Mutating a nanobody against malonyl-[acyl-carrier protein] O-methyltransferase

The target was a bacterial malonyl-[acyl-carrier protein] O-methyltransferase, an enzyme of biotin synthesis. Its site combined a helical surface, bearing both charged and hydrophobic side chains, with a neighbouring strand.

Target sequence: MVHERFQAVDKAQLARRFGAAARHYDAHARFQQEVGLALLERMPDRQVGTDLTVSGLDLGCGTGFFLLALAGRCNDLTGLDLAPGMLAQAALRGSGARLLCGDAEQLPFADETFDWVFSSLALQWCERPAQAFAELHRVLKPDGRLLFSTLLAESLWQLREAWRTVDECDHVNRFLSLPQLQHAIAAGGFAAPALESLTWSLGYPELNGLLRDLKGIGASQVNDERHTGLSSRQRLLRLSQAYEAHRQPDGLLAASYQVCLGQLIRR

Starting nanobody, 117 residues: QVQLVESGGGLVQPGGSLRLSCAASRSLFDFILVGWYRQAPGKERESVASHFLSGTTTYADSVKGRFTISRDNAKNTVYLQMNSLKPEDTAVYYCTTQDADTFEVSWGQGTQVTVSS

Predicted starting complex, target first:
């Protein structure tokens, strides 16, 4: 009886750190937050130490989860996202950031506007990665920094492997390999990038959870539906069976993300 | 503010093991992320391992499978178990914490690890 009350207090404290519904967290939302936290830890110039104006950009800010933290690292914060619905949610954060709708491949900013750009898990959706890096190079001031995270080609290999046993369609978005990312960075005008490759493994009780998360973030492709040998239901049943090969001893299906964390400096 | 004190460094032969400890002056539940960085002479600091409050751990590719991060919440201590040490692991190792509310990062003073024959 007494131990249960002490455990409840400890549980309530933990829930406060992650919110009242921490045990109901979407695995993918937690992944996105953790990647952004890792990226934020790597920001070396935390202090705004003078009367100089420091301008920062949160590129692909989404619902603005990081805007409050980033506001402590500049005097003039801008958040940009392609999705107006995301920006409506970001406005509720109370960060004081200017929020703009725009495309990373054609940034609505003048040359040499920002001292730094923070971009977590946003650039992998660009059709022309080299153009996005060129725009980022353009809008950064000399000695300005880009800190970014993106997904690499080894991400979701379990899902790709399982689909290969079902049909010949490409059901998972292709991410750049590390060499392709390096090429895009160089083509964008950045020299000597500092890149780290890290692996996150997410656990799902069932495949539907993974598929729902991927659809919600636009990471699944519906292409090449000309294959007529199996129905959509038959394909999903075969996929679920094949994916059981990735069930871990804890009972969860593994889904891996290979994440690149990058720091680039405009010279 | 938080004080972080690293210990357990030293000189070890290649293939050997060391266990680093980092004592925090506050509850580890105050931090969304705790971890280890290292810096070799003339090189940039690099992440070695991280442990999120959620239980997620991450490792640099160069140490994956050889190093294990862990924590003892009752002792407010973070550990780095380093096995199969290589000369390339020679560096000053720093404990880090990221505050769960402000996301501010704190660093320890570091502990030297030297791997040589």
């Amino acid at each position: 009886m007494v131990h249960e009350r002490f455990q409840a207090v400890d549980k309530a404290q933990l829930a406060r750190r992650f919110g009242a519904a921490a045990r109901h967290y979407d695995a993918h939302a937690r992944f996105q937050q953790e990647v952004g936290l890792a990226l934020l830890e790597r920001m070396p110039d935390r202090q705004v130490g003078t009367d100089l104006t420091v301008s920062g950009l949160d590129l692909g800010c989404g619902t603005g989860f990081f805007l409050l933290a980033l506001a402590g690292r500049c005097n003039d914060l801008t958040g940009l996202d392609l999705a107006p619905g995301m920006l409506a949610q970001a406005a509720l954060r109370g960060s004081g950031a200017r929020l703009l709708c725009g495309d990373a491949e054609q940034l609505p900013f003048a040359d040499e506007t920002f001292d730094w750009v923070f971009s977590s898990l946003a650039l992998q959706w660009c059709e022309r990665p080299a153009q996005a890096f060129a725009e980022l190079h353009r809008v950064l001031k000399p000695d300005g920094r880009l800190l970014f995270s993106t997904l690499l080609a080894e991400s979701l290999w379990q899902l790709r492997e399982a689909w290969r046993t079902v049909d010949e369609c490409d059901h998972v978005n292709r991410f750049l390999s590390l060499p392709q990312l390096q090429h895009a960075i160089a083509a964008g005008g950045f020299a000597a990038p500092a890149l780290e490759s890290l692996t996150w493994s997410l656990g799902y009780p069932e495949l539907n959870g993974l598929l729902r998360d991927l659809k919600g973030i636009g990471a699944s492709q519906v292409n090449d539906e000309r294959h007529t040998g199996l129905s959509s239901r038959q394909r999903l049943l075969r996929l679920s069976q094949a994916y059981e090969a990735h069930r871990q001893p804890d009972g969860l299906l593994a889904a891996s993300y290979q994440v690149c964390l990058g720091q680039l400096i405009r010279r | 503010q938080v004080q972080l004190v690293e210990s357990g460094g030293g000189l070890v032969q290649p293939g050997g093991s060391l266990r680093l400890s980092c004592a925090a002056s506050r509850s580890l539940f105050d931090f969304i992320l705790v971890g280890w960085y290292r810096q070799a002479p003339g090189k940039e600091r690099e992440s070695v391992a991280s442990h999120f409050l959620s239980g997620t751990t991450t490792y640099a590719d160069s140490v994956k499978g050889r190093f294990t991060i862990s924590r003892d919440n009752a002792k407010n201590t973070v550990y780095l178990q380093m096995n199969s040490l290589k000369p390339e692991d020679t560096a000053v190792y720093y404990c880090t914490t990221q505050d769960a509310d402000t996301f501010e990062v704190s660093w320890g003073q570091g502990t030297q690890v030297t791997v040589s024959s």

Numbering runs sequentially along each chain, with no antibody scheme. All structures and outcomes here were predicted by a model, and none was measured.

Step 1 made the binder mutation Phe52Trp in CDR2, where the phenylalanine lay against the target's Glu34, Leu37 and Trp200, between helix and strand. The variant scored below the starting design. The model could not place it reliably, so its contacts were unknown, but the larger indole may have fitted this space poorly.

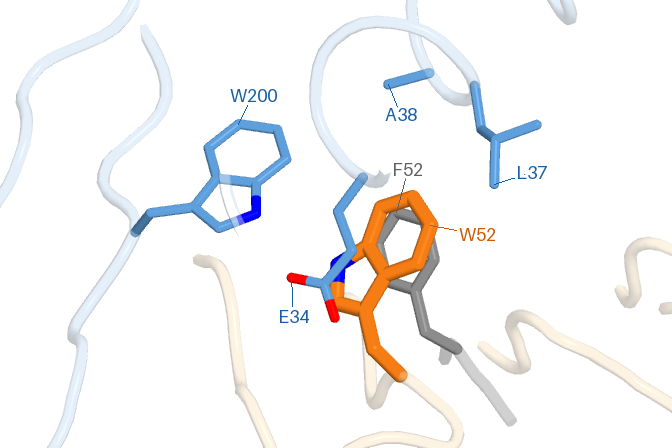
Phe52Trp near target Glu34, Leu37 and Trp200, with the old side chain gray, the new one orange and target residues blue. Here and below, any dashes link polar atoms that lie close in one sampled model; the text counts only contacts that most of the models share.

Step 2 tried Phe52Ile, putting a branched aliphatic side chain in place of the same ring. The modelled interface deteriorated sharply, and no dependable pose emerged. Hydrophobicity alone was apparently insufficient, which suggested that the ring's size and flat shape mattered.

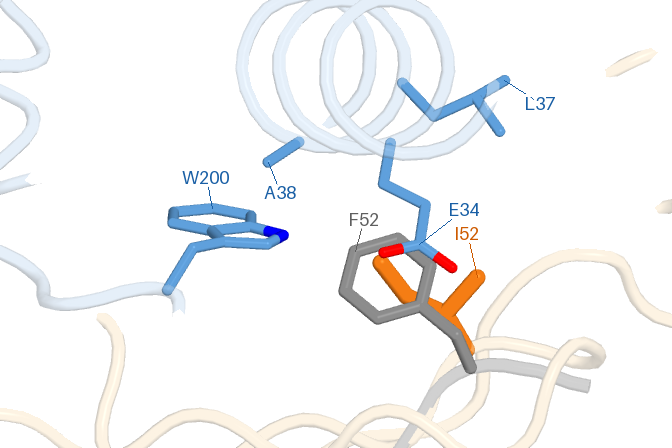
Phe52Ile near target Glu34, Leu37 and Trp200, overlaid on the earlier pose.

Step 3 combined Phe29Gly and Leu33Tyr in CDR1 with Ser50Glu in CDR2. Phe29 had grazed the target's Leu14, while Leu33 rested on its Glu41 and Ser50 brushed that same residue. The result scored far below the start, with its placement uncertain. A new carboxylate beside Glu41 could have been repelled, though the other mutations might equally have been responsible.

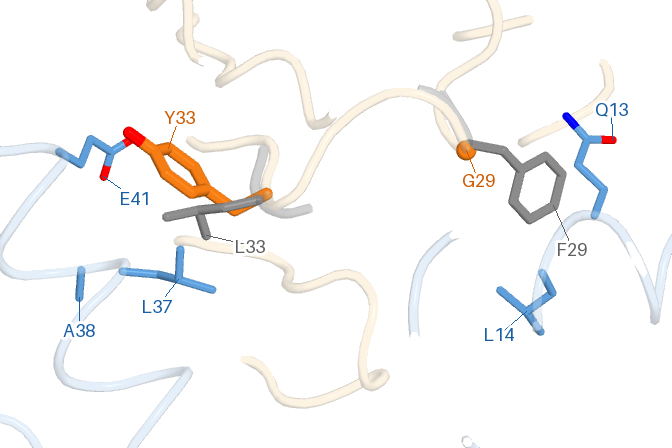
Leu33Tyr and Phe29Gly near target Leu14 and Glu41, overlaid on the earlier pose.

Step 4 introduced Ile32Arg, Leu33Ile and Phe52Glu. Ile32 had packed against the target's Phe18 and Leu37, Leu33 against Glu41, and Phe52 between helix and strand. This variant also fell far below the start and had no trustworthy pose. Two hydrophobic contact residues had become charged, one of them an acid beside Glu34, and either could have been costly.

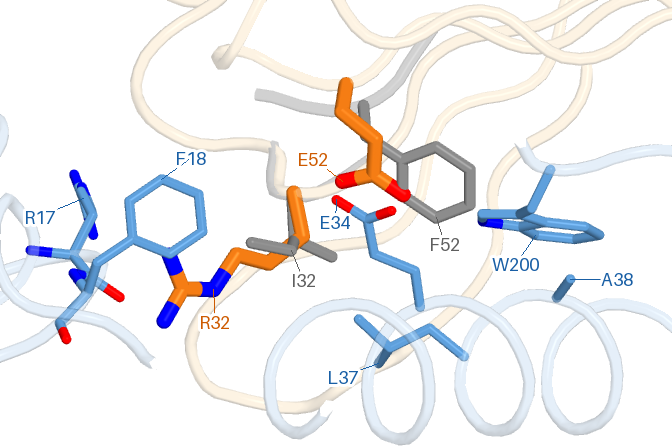
Phe52Glu and Ile32Arg near target Phe18, Glu34, Leu37 and Trp200, overlaid on the earlier pose.

Step 5 altered CDR2 with Phe52Leu, Leu53Ser and Thr58Ile. Leu53 had touched the target's Leu14 and Phe18, and Thr58 shared Trp200 with Phe52. The modelled interface deteriorated greatly, leaving the arrangement unresolved. Losing both the ring and the neighbouring leucine plausibly removed too much nonpolar packing.

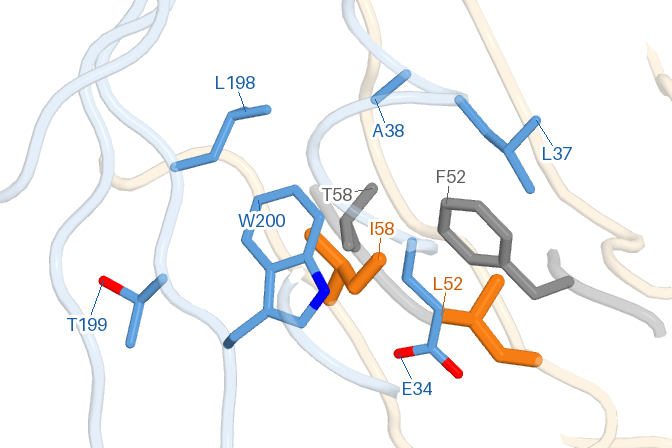
Phe52Leu and Thr58Ile near target Glu34, Leu37, Leu198 and Trp200.

Step 6 brought together Phe29Tyr, Phe52Ala and Thr56Ser. Phe29 had only skimmed the target's Leu14, whereas Phe52 and Thr56 both leaned on Glu34, with Thr56 also hydrogen-bonding to it. The design scored far below the start and could not be positioned with confidence. Serine kept a hydroxyl, so the gap left by alanine was the likelier cause, although this step could not separate them.

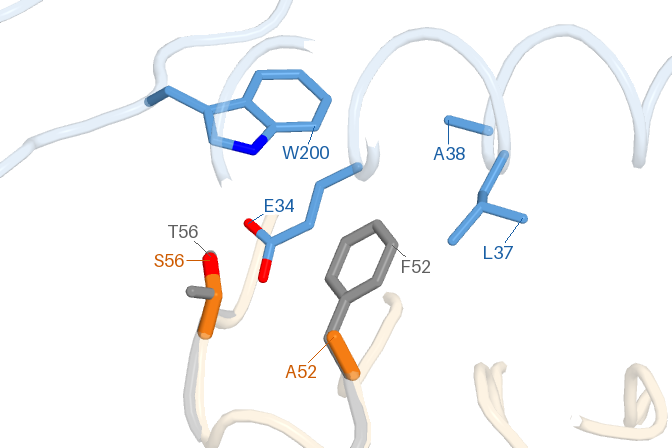
Thr56Ser and Phe52Ala near target Glu34, Leu37 and Trp200, overlaid on the earlier pose.

Step 7 made Ile32Leu, Leu33Gly and Ser54Val. Ile32 had contacted the target's Phe18 and Leu37, Leu33 had contacted Glu41, and Ser54 had hydrogen-bonded to Glu34. Again the modelled interface deteriorated steeply, without a credible pose. Valine has no hydroxyl to offer Glu34, and glycine may have loosened CDR1.

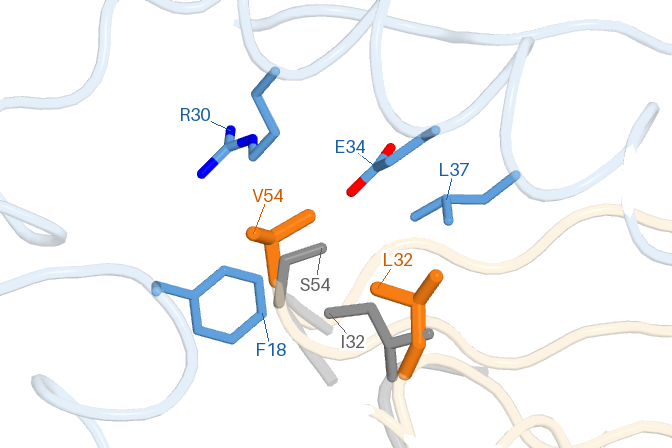
Ser54Val and Ile32Leu near target Phe18, Glu34 and Leu37, overlaid on the earlier pose.

Step 8 tested Tyr59Arg at the end of CDR2, where the tyrosine made only glancing contact with the target's Leu198. It scored far above the start and became the best design so far. Arg59 formed a backbone-to-backbone hydrogen bond with the target's Thr199, and binder Thr57 did likewise with Ser201. Binder Thr56 also reached Leu202, and Ser47 gained a backbone hydrogen bond to Glu196. The pattern suggested that CDR2 had paired with the target strand as in a β-sheet. These contacts did not explain why an arginine side chain favored that pairing.

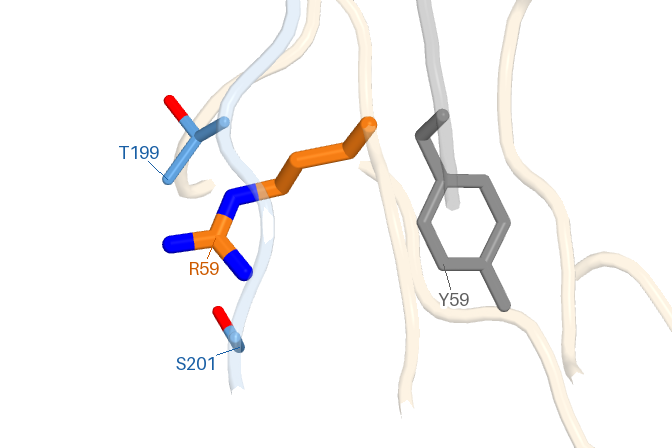
Tyr59Arg beside target Thr199 and Ser201.

Step 9, now carrying Arg59, made Phe52Lys at the ring that still touched the target's Glu34, Leu37 and Trp200. It scored far below the best design so far, and its pose was unreliable. Lysine could in principle have paired with Glu34, but a flexible charged chain seemed a poor substitute for aromatic packing.

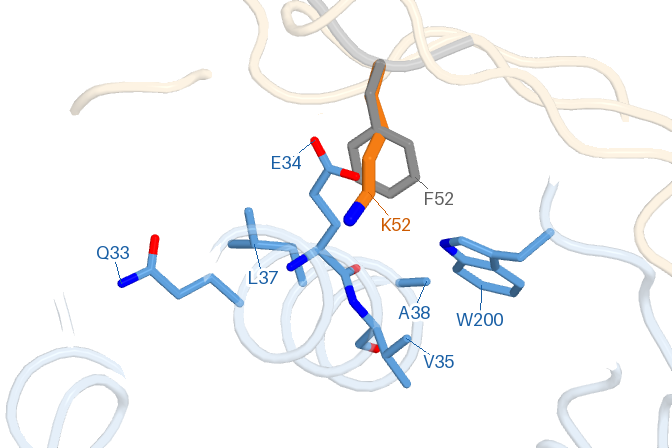
Phe52Lys near target Glu34, Leu37 and Trp200, overlaid on the earlier pose.

Step 10 combined Leu33Glu, Phe52Gly and Ser54Asp. Leu33 now lightly touched the target's Ala38 and Glu41, Phe52 retained its contacts, and Ser54 lay against Arg30 while hydrogen-bonding to Glu34. The modelled interface deteriorated severely, with no settled placement. Besides removing the ring, the mutations put acids near both target glutamates, probably adding repulsion.

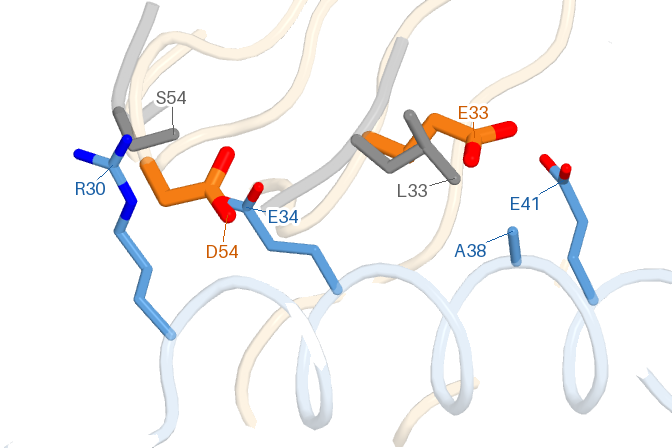
Ser54Asp and Leu33Glu near target Arg30, Glu34, Ala38 and Glu41, overlaid on the earlier pose.

Step 11 made Leu33Arg alone, replacing that light contact with the target's Ala38 and Glu41. The modelled interface improved, and Arg33 was carried forward. It packed against Ala38 and formed a salt bridge with Glu41. That charge pairing likely outweighed the closeness of the target's positive Arg42 and the loss of contacts from binder Asp61 to Thr199 and binder Phe103 to Ala69.

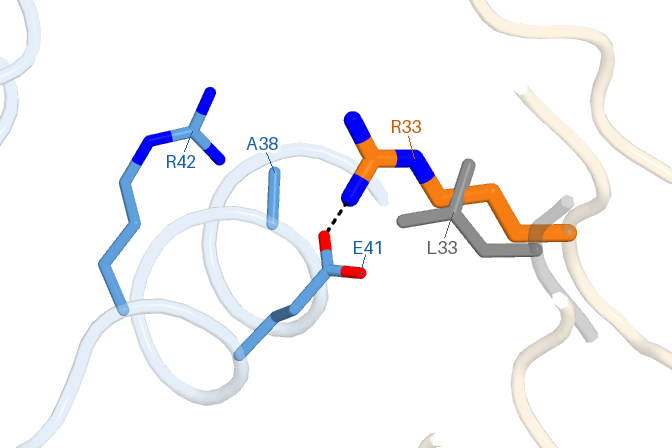
Leu33Arg beside target Ala38, Glu41 and Arg42.

Step 12 tried the reversion Arg33Leu with Thr58Val and, in CDR3, Phe103Leu. Arg33 had held the salt bridge, Thr58 had touched the target's Trp200, and Phe103 had covered Leu37, Leu40 and Phe65. The variant scored about level with the best design so far and was not kept. The salt bridge and the Phe65 contact disappeared, while Val58 reached Leu198 as well as Trp200. Binder Asp61 gained contacts with Leu198 and the Thr199 backbone, and Phe52 regained Leu37. Gains and losses may have cancelled.

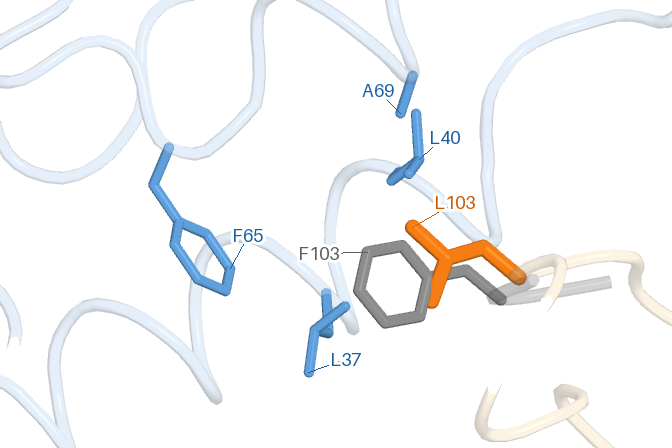
Phe103Leu beside target Leu37, Leu40, Phe65 and Ala69.

Step 13 paired Thr58Val with Asp30Phe in CDR1 and Gln98Met in CDR3. Thr58 had rested on the target's Trp200, Asp30 had no persistent partner, and Gln98 had packed against Leu37 and hydrogen-bonded to its backbone. The design scored above the best so far, and all three mutations were kept. Val58 again spanned Leu198 and Trp200, Met98 traded the hydrogen bond for packing on Leu37 and Glu41, and Phe30 still had no steady contact. Binder Asp61 picked up Leu198 and Thr199, and Arg33 no longer sat close to Arg42. Broader nonpolar packing was a plausible reason, but no single mutation could be credited.

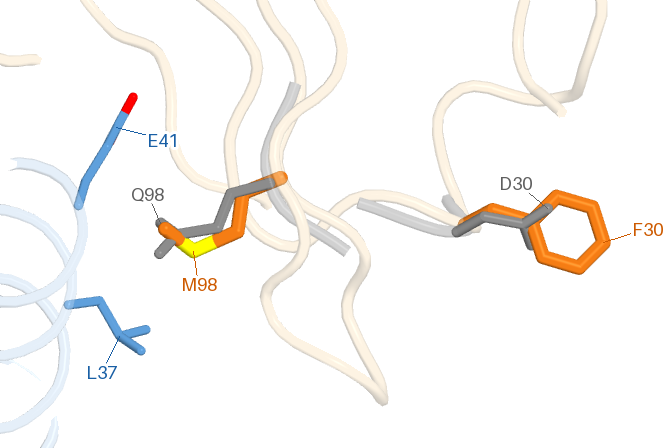
Gln98Met and Asp30Phe, with target Leu37 and Glu41.

Step 14 made Ser54Phe, Val58Gly and Phe103Ile. Ser54 had touched the target's Arg30 and hydrogen-bonded to Glu34, Val58 had covered Leu198 and Trp200, and Phe103 had rested on Leu37. The modelled interface deteriorated, so the mutations were dropped. Phe54 lay against Phe18 and Tyr25 instead, Gly58 only grazed Thr199 and Trp200, and Ile103 kept Leu37. Binder Arg33 packed more against the helix but again approached Arg42. The new aromatic contacts apparently did not make up for the lost hydrogen bond and strand packing.

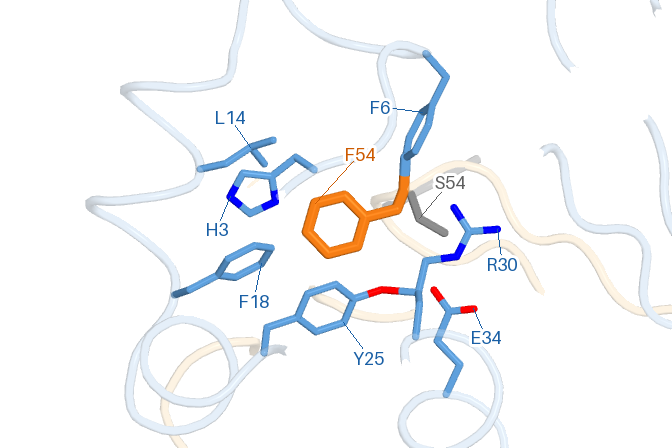
Ser54Phe near target Phe18, Tyr25, Arg30 and Glu34, with the old binder overlaid on the new pose.

The best design overall came from step 13 and carried Asp30Phe, Leu33Arg, Thr58Val, Tyr59Arg and Gln98Met. It scored far above the start, with a confidently predicted interface.

Final sequence: QVQLVESGGGLVQPGGSLRLSCAASRSLFFFIRVGWYRQAPGKERESVASHFLSGTTVRADSVKGRFTISRDNAKNTVYLQMNSLKPEDTAVYYCTTMDADTFEVSWGQGTQVTVSS

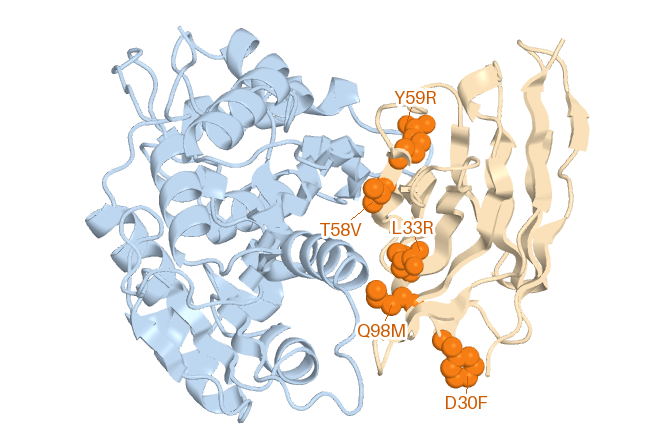
The final complex, with the target pale blue, the binder pale orange and side chains that differ from the start as orange spheres.

Taken together, the predictions favored a binder that engaged both strand and helix. At the strand, they favored Arg59, with the backbones of binder residues 57 and 59 bonded to the target's Ser201 and Thr199. The best design also set a small hydrophobic side chain at 58 against Leu198 and Trp200, while framework Asp61 and Lys64 added hydrogen bonds to Thr199.

At the helix, the predictions favored phenylalanine at binder position 52 and arginine at 33, opposite the target's Glu41. The best design kept hydroxyls at 54 and 56 for Glu34 and framework Tyr37 for Glu41 and Arg42, and covered Leu37 with nonpolar side chains at 32, 98 and 103. The clearest thing to avoid was replacing Phe52, since every variant that did so scored lower. Acids near the target's glutamates, loss of the Ser54 hydroxyl and glycine at contact positions also looked unfavorable, though these were tested only alongside other mutations.